Scientist: The binder covers a patch of helices, strands and loops on a LuxR family transcriptional regulator from Budviciaceae, and is itself a 90-residue minibinder.

Target: MEFFKYDLGIKQSLEQSLKDFGIKRYSYFLSQKSINSSPLVISNYPTEWVSGYMDAELYLIDPVFLSAKQTILPFAWSEISSPDKPWGGGEVLKFAQQHNLFDGYTFTIHDNNNHMALLSFCNIDEDQDFHCNIRKYKAEIQLLLNYTHDEIIKTILNYQLANKQCILSSREIEILQWVSLGKTYVESAIILGIRERTIKFHMKNIVNKLNVSNAKHAIKKAIELDLLD

Starting binder: MTEEELEEVLEEISELIQEAKSPERRREIYKKIGRAARKAQIEAGEETSGAELYVTPTGVLLFVDPDNEELIEALKDKFKEAIEEIREEE

Computed backbone of the complex, before any changes:
């Protein structure tokens, strides 16, 4: 099953808290660090705006997005602009000019589930209190991001565990990860605190589930499917 | 229309993702499906985003309000179009 009900409470709660801080416009981007996939976006920017950004894959070259990958601290967009190449030039600069995206602030989180997120605010309404409100509520905004991110990740992980696409279980992935690093079944059993016989049983299931002939092919297939950390 | 029809379409997308022969092809599929979802939101008249995709190597998760029947129907239609396009390229 690939269908999940959207919990409007998460979005509504985030928006209400930001409104209480005097922040009207936001975007939350969830990125997977080890999978080259499009980020998940939760935003109150106009749909056409988000669509243009995502369809052009601007997150691959956006200095805000690239800077967020490198820091755990919030930053003003003015701190990362280059006078020689505002917004990295090209399509990002053009997009920023079209949508008045020059004045903003970004908060980041990097978690232990190989994900990261950005919570960005753009001062498109040219509110004179924008940066003052950000400075005043900086700690509250960071904590809000942390709680929001944790809730989204828990929801995704719970869904993935129940519907891991029914390919490999969490135990099977753990075993295959150690074997892929060159550990013997005996070594893997010691690391995981189980019997070698249990490793052999799980490897047989993994081979069958991936529809391959042996452990070497199972490792190759799992890498091709991005199932391994 | 029905959640069941959308679920069937998403299962088909997940199969296409799993059958992709390279990480590069899988990324192309992610991109097409993402564009389809965004087109559906525009055509359904969503002022702000009402549906989001979380993509994995084994499939997709769709975040959408199940009571937004117009958006669900548009998503189903656009995903079907994307599936046809993906299969024609193979």
């Amino acid at each position: 099953m690939e269908f999940f009900k959207y919990d409007l409470g998460i979005k509504q709660s985030l928006e209400q808290s930001l409104k209480d801080f005097g922040i009207k416009r936001y975007s939350y981007f969830l990125s997977q660090k080890s999978i080259n996939s499009s980020p998940l976006v939760i935003s109150n920017y106009p749909t056409e705006w988000v669509s243009g950004y995502m369809d052009a894959e601007l997150y691959l070259i956006d200095p805000v997005f690239l800077s967020a990958k490198q820091t755990i601290l919030p930053f003003a967009w003015s701190e990362i602009s280059s006078p020689d190449k505002p917004w990295g030039g090209g399509e990002v600069l053009k997009f920023a000019q079209q949508h008045n995206l020059f004045d903003g602030y970004t908060f980041t989180i990097h978690d232990n589930n190989n994900h990261m997120a950005l919570l960005s605010f753009c001062n498109i309404d040219e509110d004179q209190d924008f940066h003052c409100n950000i400075r005043k509520y900086k700690a509250e905004i960071q904590l809000l991001l942390n709680y929001t991110h944790d809730e989204i990740i828990k929801t995704i992980l719970n869904y993935q565990l129940a519907n891991k696409q029914c390919i490999l279980s969490s135990r099977e992935i753990e075993i295959l990860q150690w074997v892929s690093l060159g550990k013997t079944y005996v070594e893997s059993a010691i690391i995981l605190g189980i019997r070698e016989r249990t490793i052999k049983f799980h490897m047989k299931n993994i081979v069958n589930k991936l529809n391959v002939s042996n452990a070497k092919h199972a490792i190759k297939k799992a890498i091709e499917l991005d199932l391994l950390d | 229309m029905t959640e069941e029809e959308l679920e069937e379409v998403l299962e088909e997308i997940s199969e296409l993702i799993q059958e992709a022969k390279s990480p590069e092809r899988r990324r192309e599929i992610y991109k097409k499906i993402g564009r389809a979802a965004r087109k559906a939101q525009i055509e359904a008249g969503e002022e702000t985003s009402g549906a989001e995709l979380y993509v994995t190597p084994t499939g997709v998760l769709l975040f959408v309000d199940p009571d937004n029947e117009e958006l669900i129907e548009a998503l189903k239609d656009k995903f079907k179009e994307a599936i046809e396009e993906i299969r024609e390229e193979e």

How do they meet?

Colleague: The structures and the effect of each mutation are computed predictions, not measurements. The binder's first helix meets the target's N-terminus, its second faces acidic residues, and its two strands lie against a largely hydrophobic patch. Each candidate is compared with the best so far, the working design.

Scientist: What do K39R, V55L and T58Q do?

Colleague: Together they outperform the start in silico, giving a new working design. In the binder's second helix, position 39 has no steady contact either way. Strand residue Leu55 keeps the backbone hydrogen bond to target Gln32 and adds one to Ser37. Loop position 58 trades target Ile167 for Gln165 and Cys166. The added bond may help, but no mutation can be credited alone.

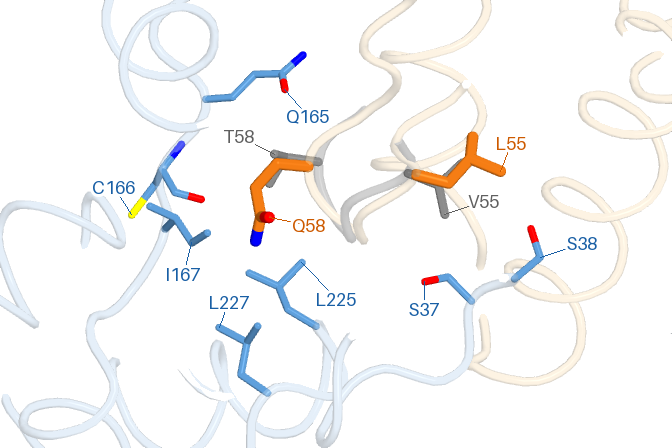
T58Q and V55L near target Ser37, Gln165, Cys166 and Ile167, with old side chains gray, new ones orange and target residues blue. In every panel, a dashed line is a polar contact in that particular model; the text goes by what most predictions agree on, which may be fewer bonds.

Scientist: And Y30R, L62Q and V64Y?

Colleague: They are strongly disfavored by the calculation, leaving no reliable pose. Binder Tyr30 had rested against target Asn36 and Ser37, while Leu62 grazed the N-terminal loop and Val64 touched Phe4. Making these positions more polar may spoil that packing.

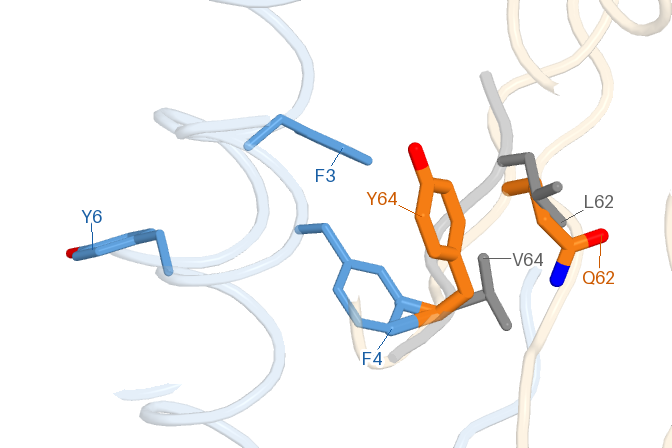
V64Y and L62Q near target Phe3, Phe4 and Tyr6.

Scientist: What about Y30W alone?

Colleague: It is inferior by the score. Tryptophan only brushes target Ser38, where tyrosine lay against Asn36 and Ser37, and binder Leu55 loses its bond to Ser37. The larger ring seems to fit this polar loop poorly.

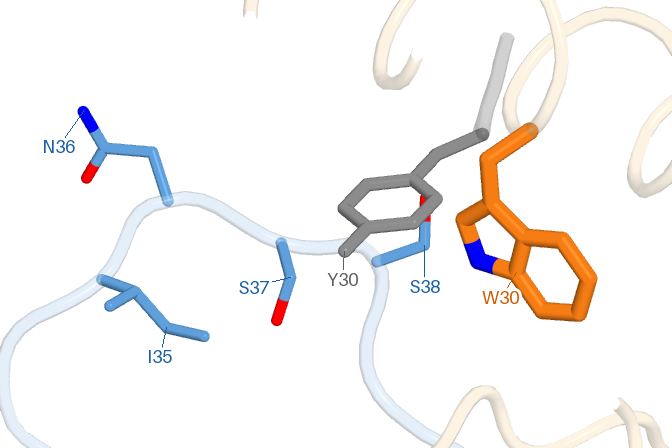
Y30W beside target Asn36, Ser37 and Ser38.

Scientist: How do E11M, D65L and I72W fare?

Colleague: Their predicted effect is negative. All three binder positions had only marginal contacts. Now Met11, in the first helix, meets target Met1, loop residue Leu65 grazes Lys5, and Trp72, in the third helix, finds no steady partner. The binder shifts, and its Tyr30 and Leu55 let go of target Ser37, perhaps explaining the cost.

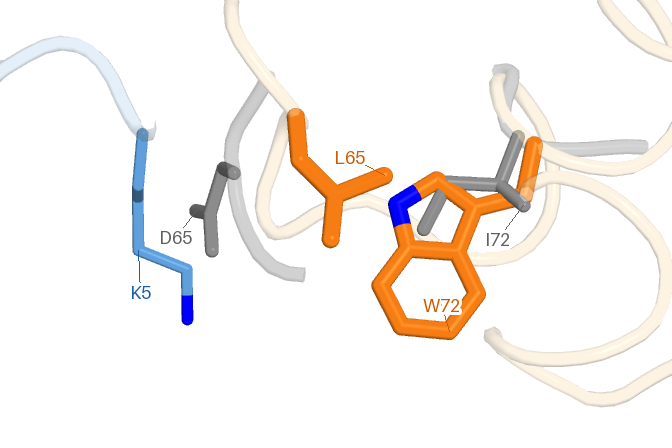
D65L and I72W with target Lys5, the old binder laid onto the new pose.

Scientist: And E7A with P57V?

Colleague: That pair underperforms badly in silico, and the placement becomes uncertain. Binder Glu7 had leaned on target Phe4, and Pro57 on Ile35 and Leu225. Alanine has less reach, and valine lacks the ring that may shape the loop between the binder's strands. Either could matter.

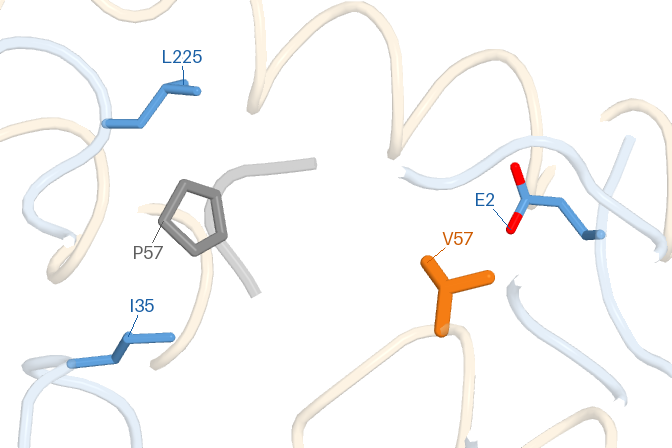
P57V laid onto the earlier pose, near target Ile35 and Leu225.

Scientist: What happens with T56S?

Colleague: The calculation favors it, so it joins the working design. Both threonine and serine at this loop position only skim target Gln32 and Gln160, which leaves the gain unexplained locally. Binder Leu61 now settles against target Ile156 and Tyr159, so removing a methyl group may let the neighboring strand seat better.

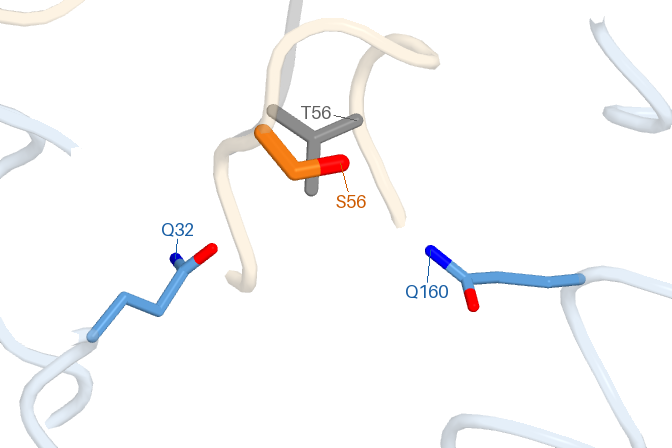
T56S near target Gln32 and Gln160.

Scientist: What of Q58H with V64F?

Colleague: By the score, this candidate is inferior. In the working design, binder Gln58 touches target Ile167 and hydrogen-bonds to the backbone of Lys209; histidine gives up both for Gln160. Phe64 keeps valine's contacts with target Phe4 and Tyr6, but binder Tyr54 loses its bond to Gln32. Glutamine's flexible amide may suit the site better, though the mutations aren't separated.

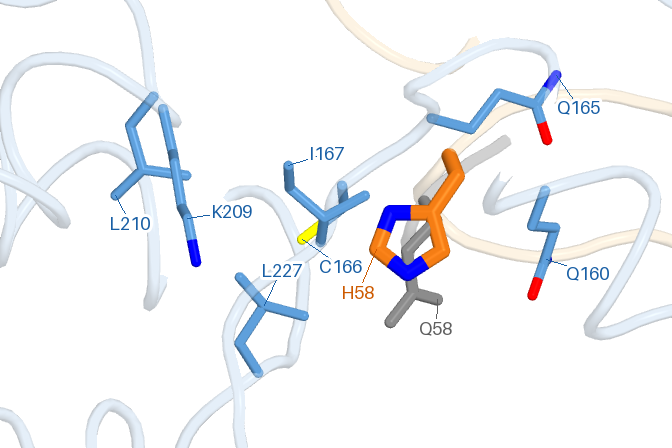
Q58H near target Gln160, Ile167 and Lys209.

Scientist: And L10S, L61Q and L62F?

Colleague: The predicted effect is strongly negative, with no dependable pose. Binder Leu10 and Leu62 had both touched target Phe4, and Leu61 lay on Ile156 and Tyr159. Polar serine and glutamine would cover those greasy surfaces poorly, and phenylalanine might crowd its site.

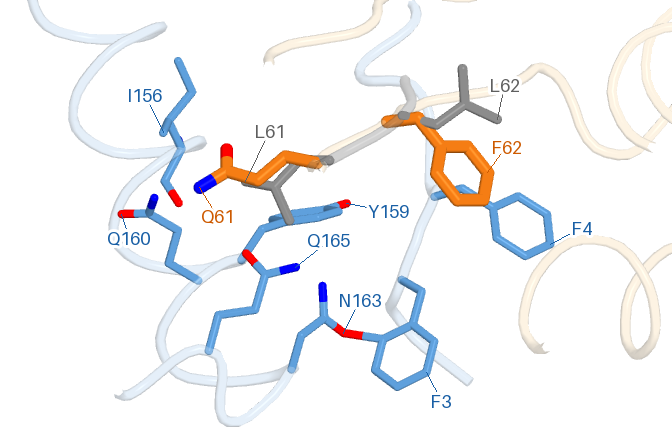
L61Q and L62F laid onto the earlier pose, near target Phe4, Ile156 and Tyr159.

Scientist: How about L6R, L55R and V60I?

Colleague: In silico, they underperform by a wide margin. Binder Arg55 keeps the backbone bond to target Gln32 and touches Ser38, but loses Ser37. Previously unengaged position 60 reaches target Met1. Arg6, like leucine, makes only glancing contact, while its helix neighbors Glu3, Glu7 and Glu11 leave target Phe3 and Phe4, possibly disturbed by the new charge.

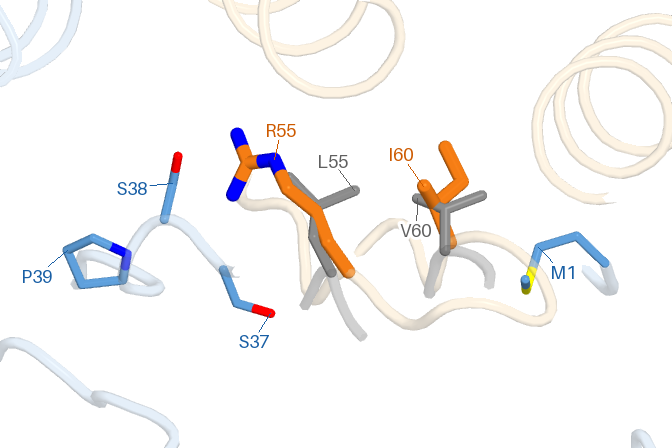
L55R and V60I near target Met1, Ser37 and Ser38.

Scientist: What do E3F, Y54S and V64K give?

Colleague: A candidate heavily disfavored by the calculation, with no convincing placement. Binder Tyr54 had nestled among target Leu30, Gln32, His115 and Ile156, hydrogen-bonding to Gln32 and His115. Serine is too short to do all that, making it a likely suspect, but Glu3 and Val64, both formerly against target Phe4, change too.

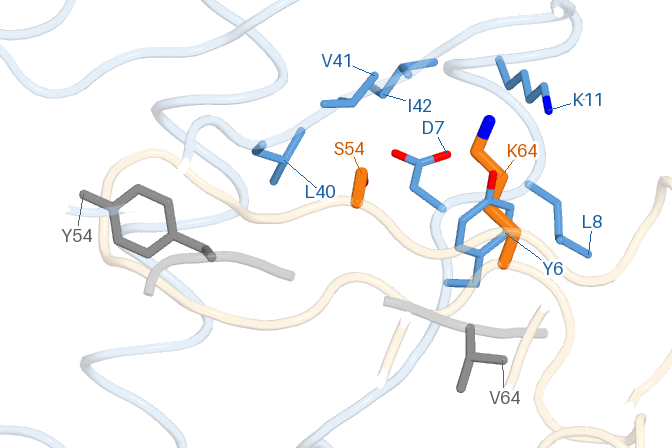
Y54S and V64K laid onto the earlier pose, near target Tyr6, Lys11 and Leu40.

Scientist: And R27F with G59A?

Colleague: The score rates them far inferior, and the pose is unresolved. Arg27, in the binder's second helix, had touched target Asn36 and formed a salt bridge with Glu57, which phenylalanine cannot make. Gly59 had no steady contact, but may allow a turn that alanine strains.

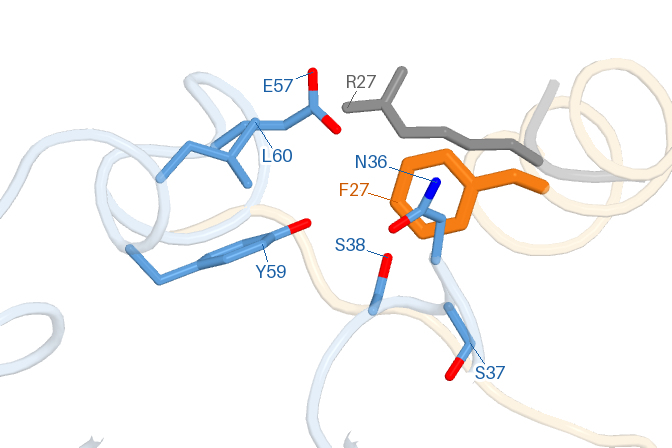
R27F laid onto the earlier pose, near target Asn36 and Glu57.

Scientist: What about S49L and P66K?

Colleague: Their predicted effect is positive, and both enter the working design. Binder loop residue Leu49 retains serine's backbone bond to target Lys11, adds one to Thr47, and tucks against Val41, Thr47 and Val50. Lys66 loses proline's faint touch on target Tyr6. Filling that mostly nonpolar nook looks the likelier benefit.

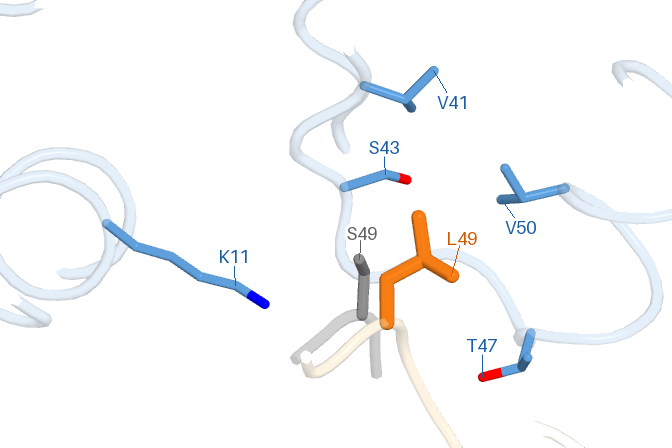
S49L among target Lys11, Val41, Thr47 and Val50.

Scientist: And E46M?

Colleague: It is essentially neutral by the score, so glutamate stays. Either residue in this binder loop bonds to target Thr47 through its backbone, which probably makes the side chain unimportant.

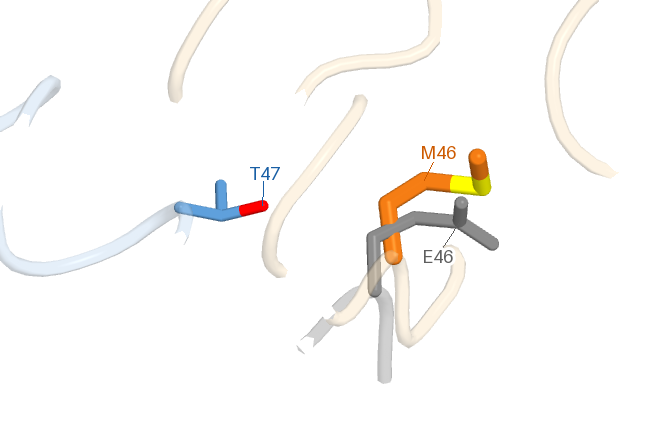
E46M beside target Thr47.

Scientist: What does L49A do?

Colleague: It underperforms in silico. Alanine keeps the backbone bond to target Lys11 but loses the one to Thr47, along with the packing against Val41, Thr47 and Val50. This single mutation supports the inference that leucine's hydrophobic bulk matters here.

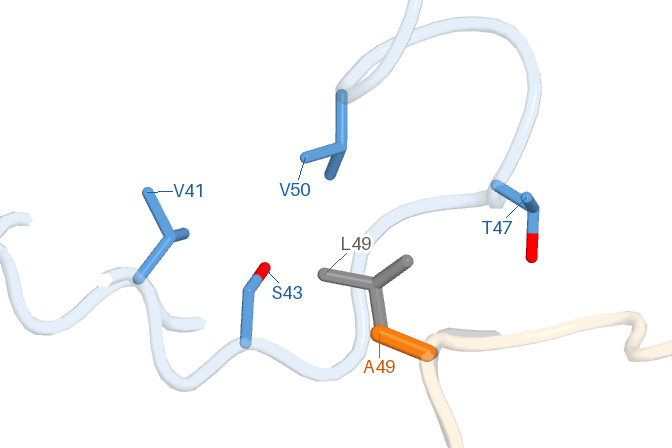
L49A near target Val41, Thr47 and Val50.

Scientist: And K21A with Y54P?

Colleague: The calculation strongly disfavors them. Binder loop residue Lys21 had only brushed target Phe201, and alanine has no steady contact. Pro54 loses all of tyrosine's packing and its bonds to target Gln32 and His115, and the binder shifts. Proline also disrupts strands, so it is the more plausible cause.

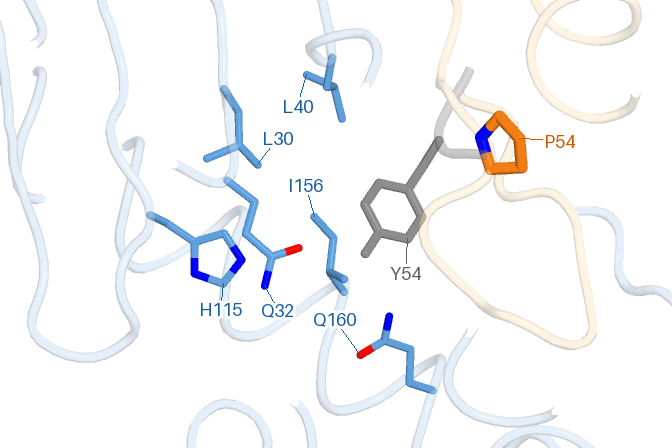
Y54P near target Leu30, Gln32, His115 and Ile156.

Scientist: Which design comes out best overall?

Colleague: The one carrying K39R, S49L, V55L, T56S, T58Q and P66K. It is far superior to the start by the score, with a confidently predicted interface, though whether it really binds is unknown.

Final binder: MTEEELEEVLEEISELIQEAKSPERRREIYKKIGRAARRAQIEAGEETLGAELYLSPQGVLLFVDKDNEELIEALKDKFKEAIEEIREEE

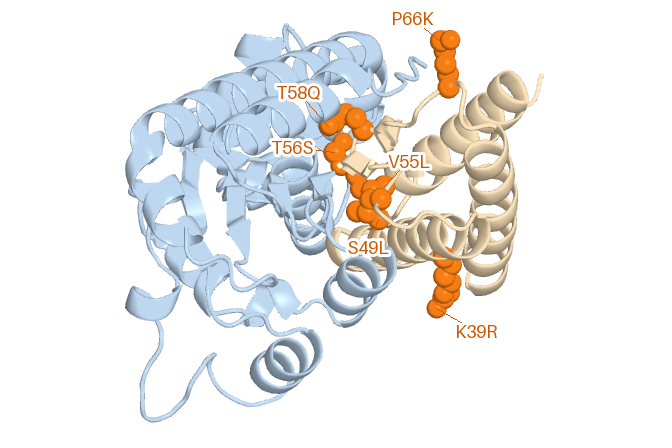
The whole final complex, with the target pale blue, the binder pale orange and side chains that differ from the start as orange spheres.

Scientist: So what does this target want from a binder?

Colleague: The predictions favor hydrophobic packing supported by well-placed polar groups. Binder Tyr54 supplies a ring against target Leu30, Leu40 and Ile156, and hydrogen bonds to Gln32 and His115. Leucine suits binder position 49, against target Val41 and Val50. Binder Leu10 covers target Phe3, while Leu61 and Phe63 cover the surface from Leu40 to Tyr159. Positive charges at binder positions 27, 31 and 38 pair with target Glu57 and Asp55. Between the binder's strands, the favored loop has a small Ser56, Pro57, a hydrogen-bonding Gln58 and Gly59.

The predictions argue against tryptophan at binder position 30 and alanine at 49. With less certainty, since these mutations came in groups, they also discourage replacing Tyr54, making the packing leucines polar, or removing Arg27's charge.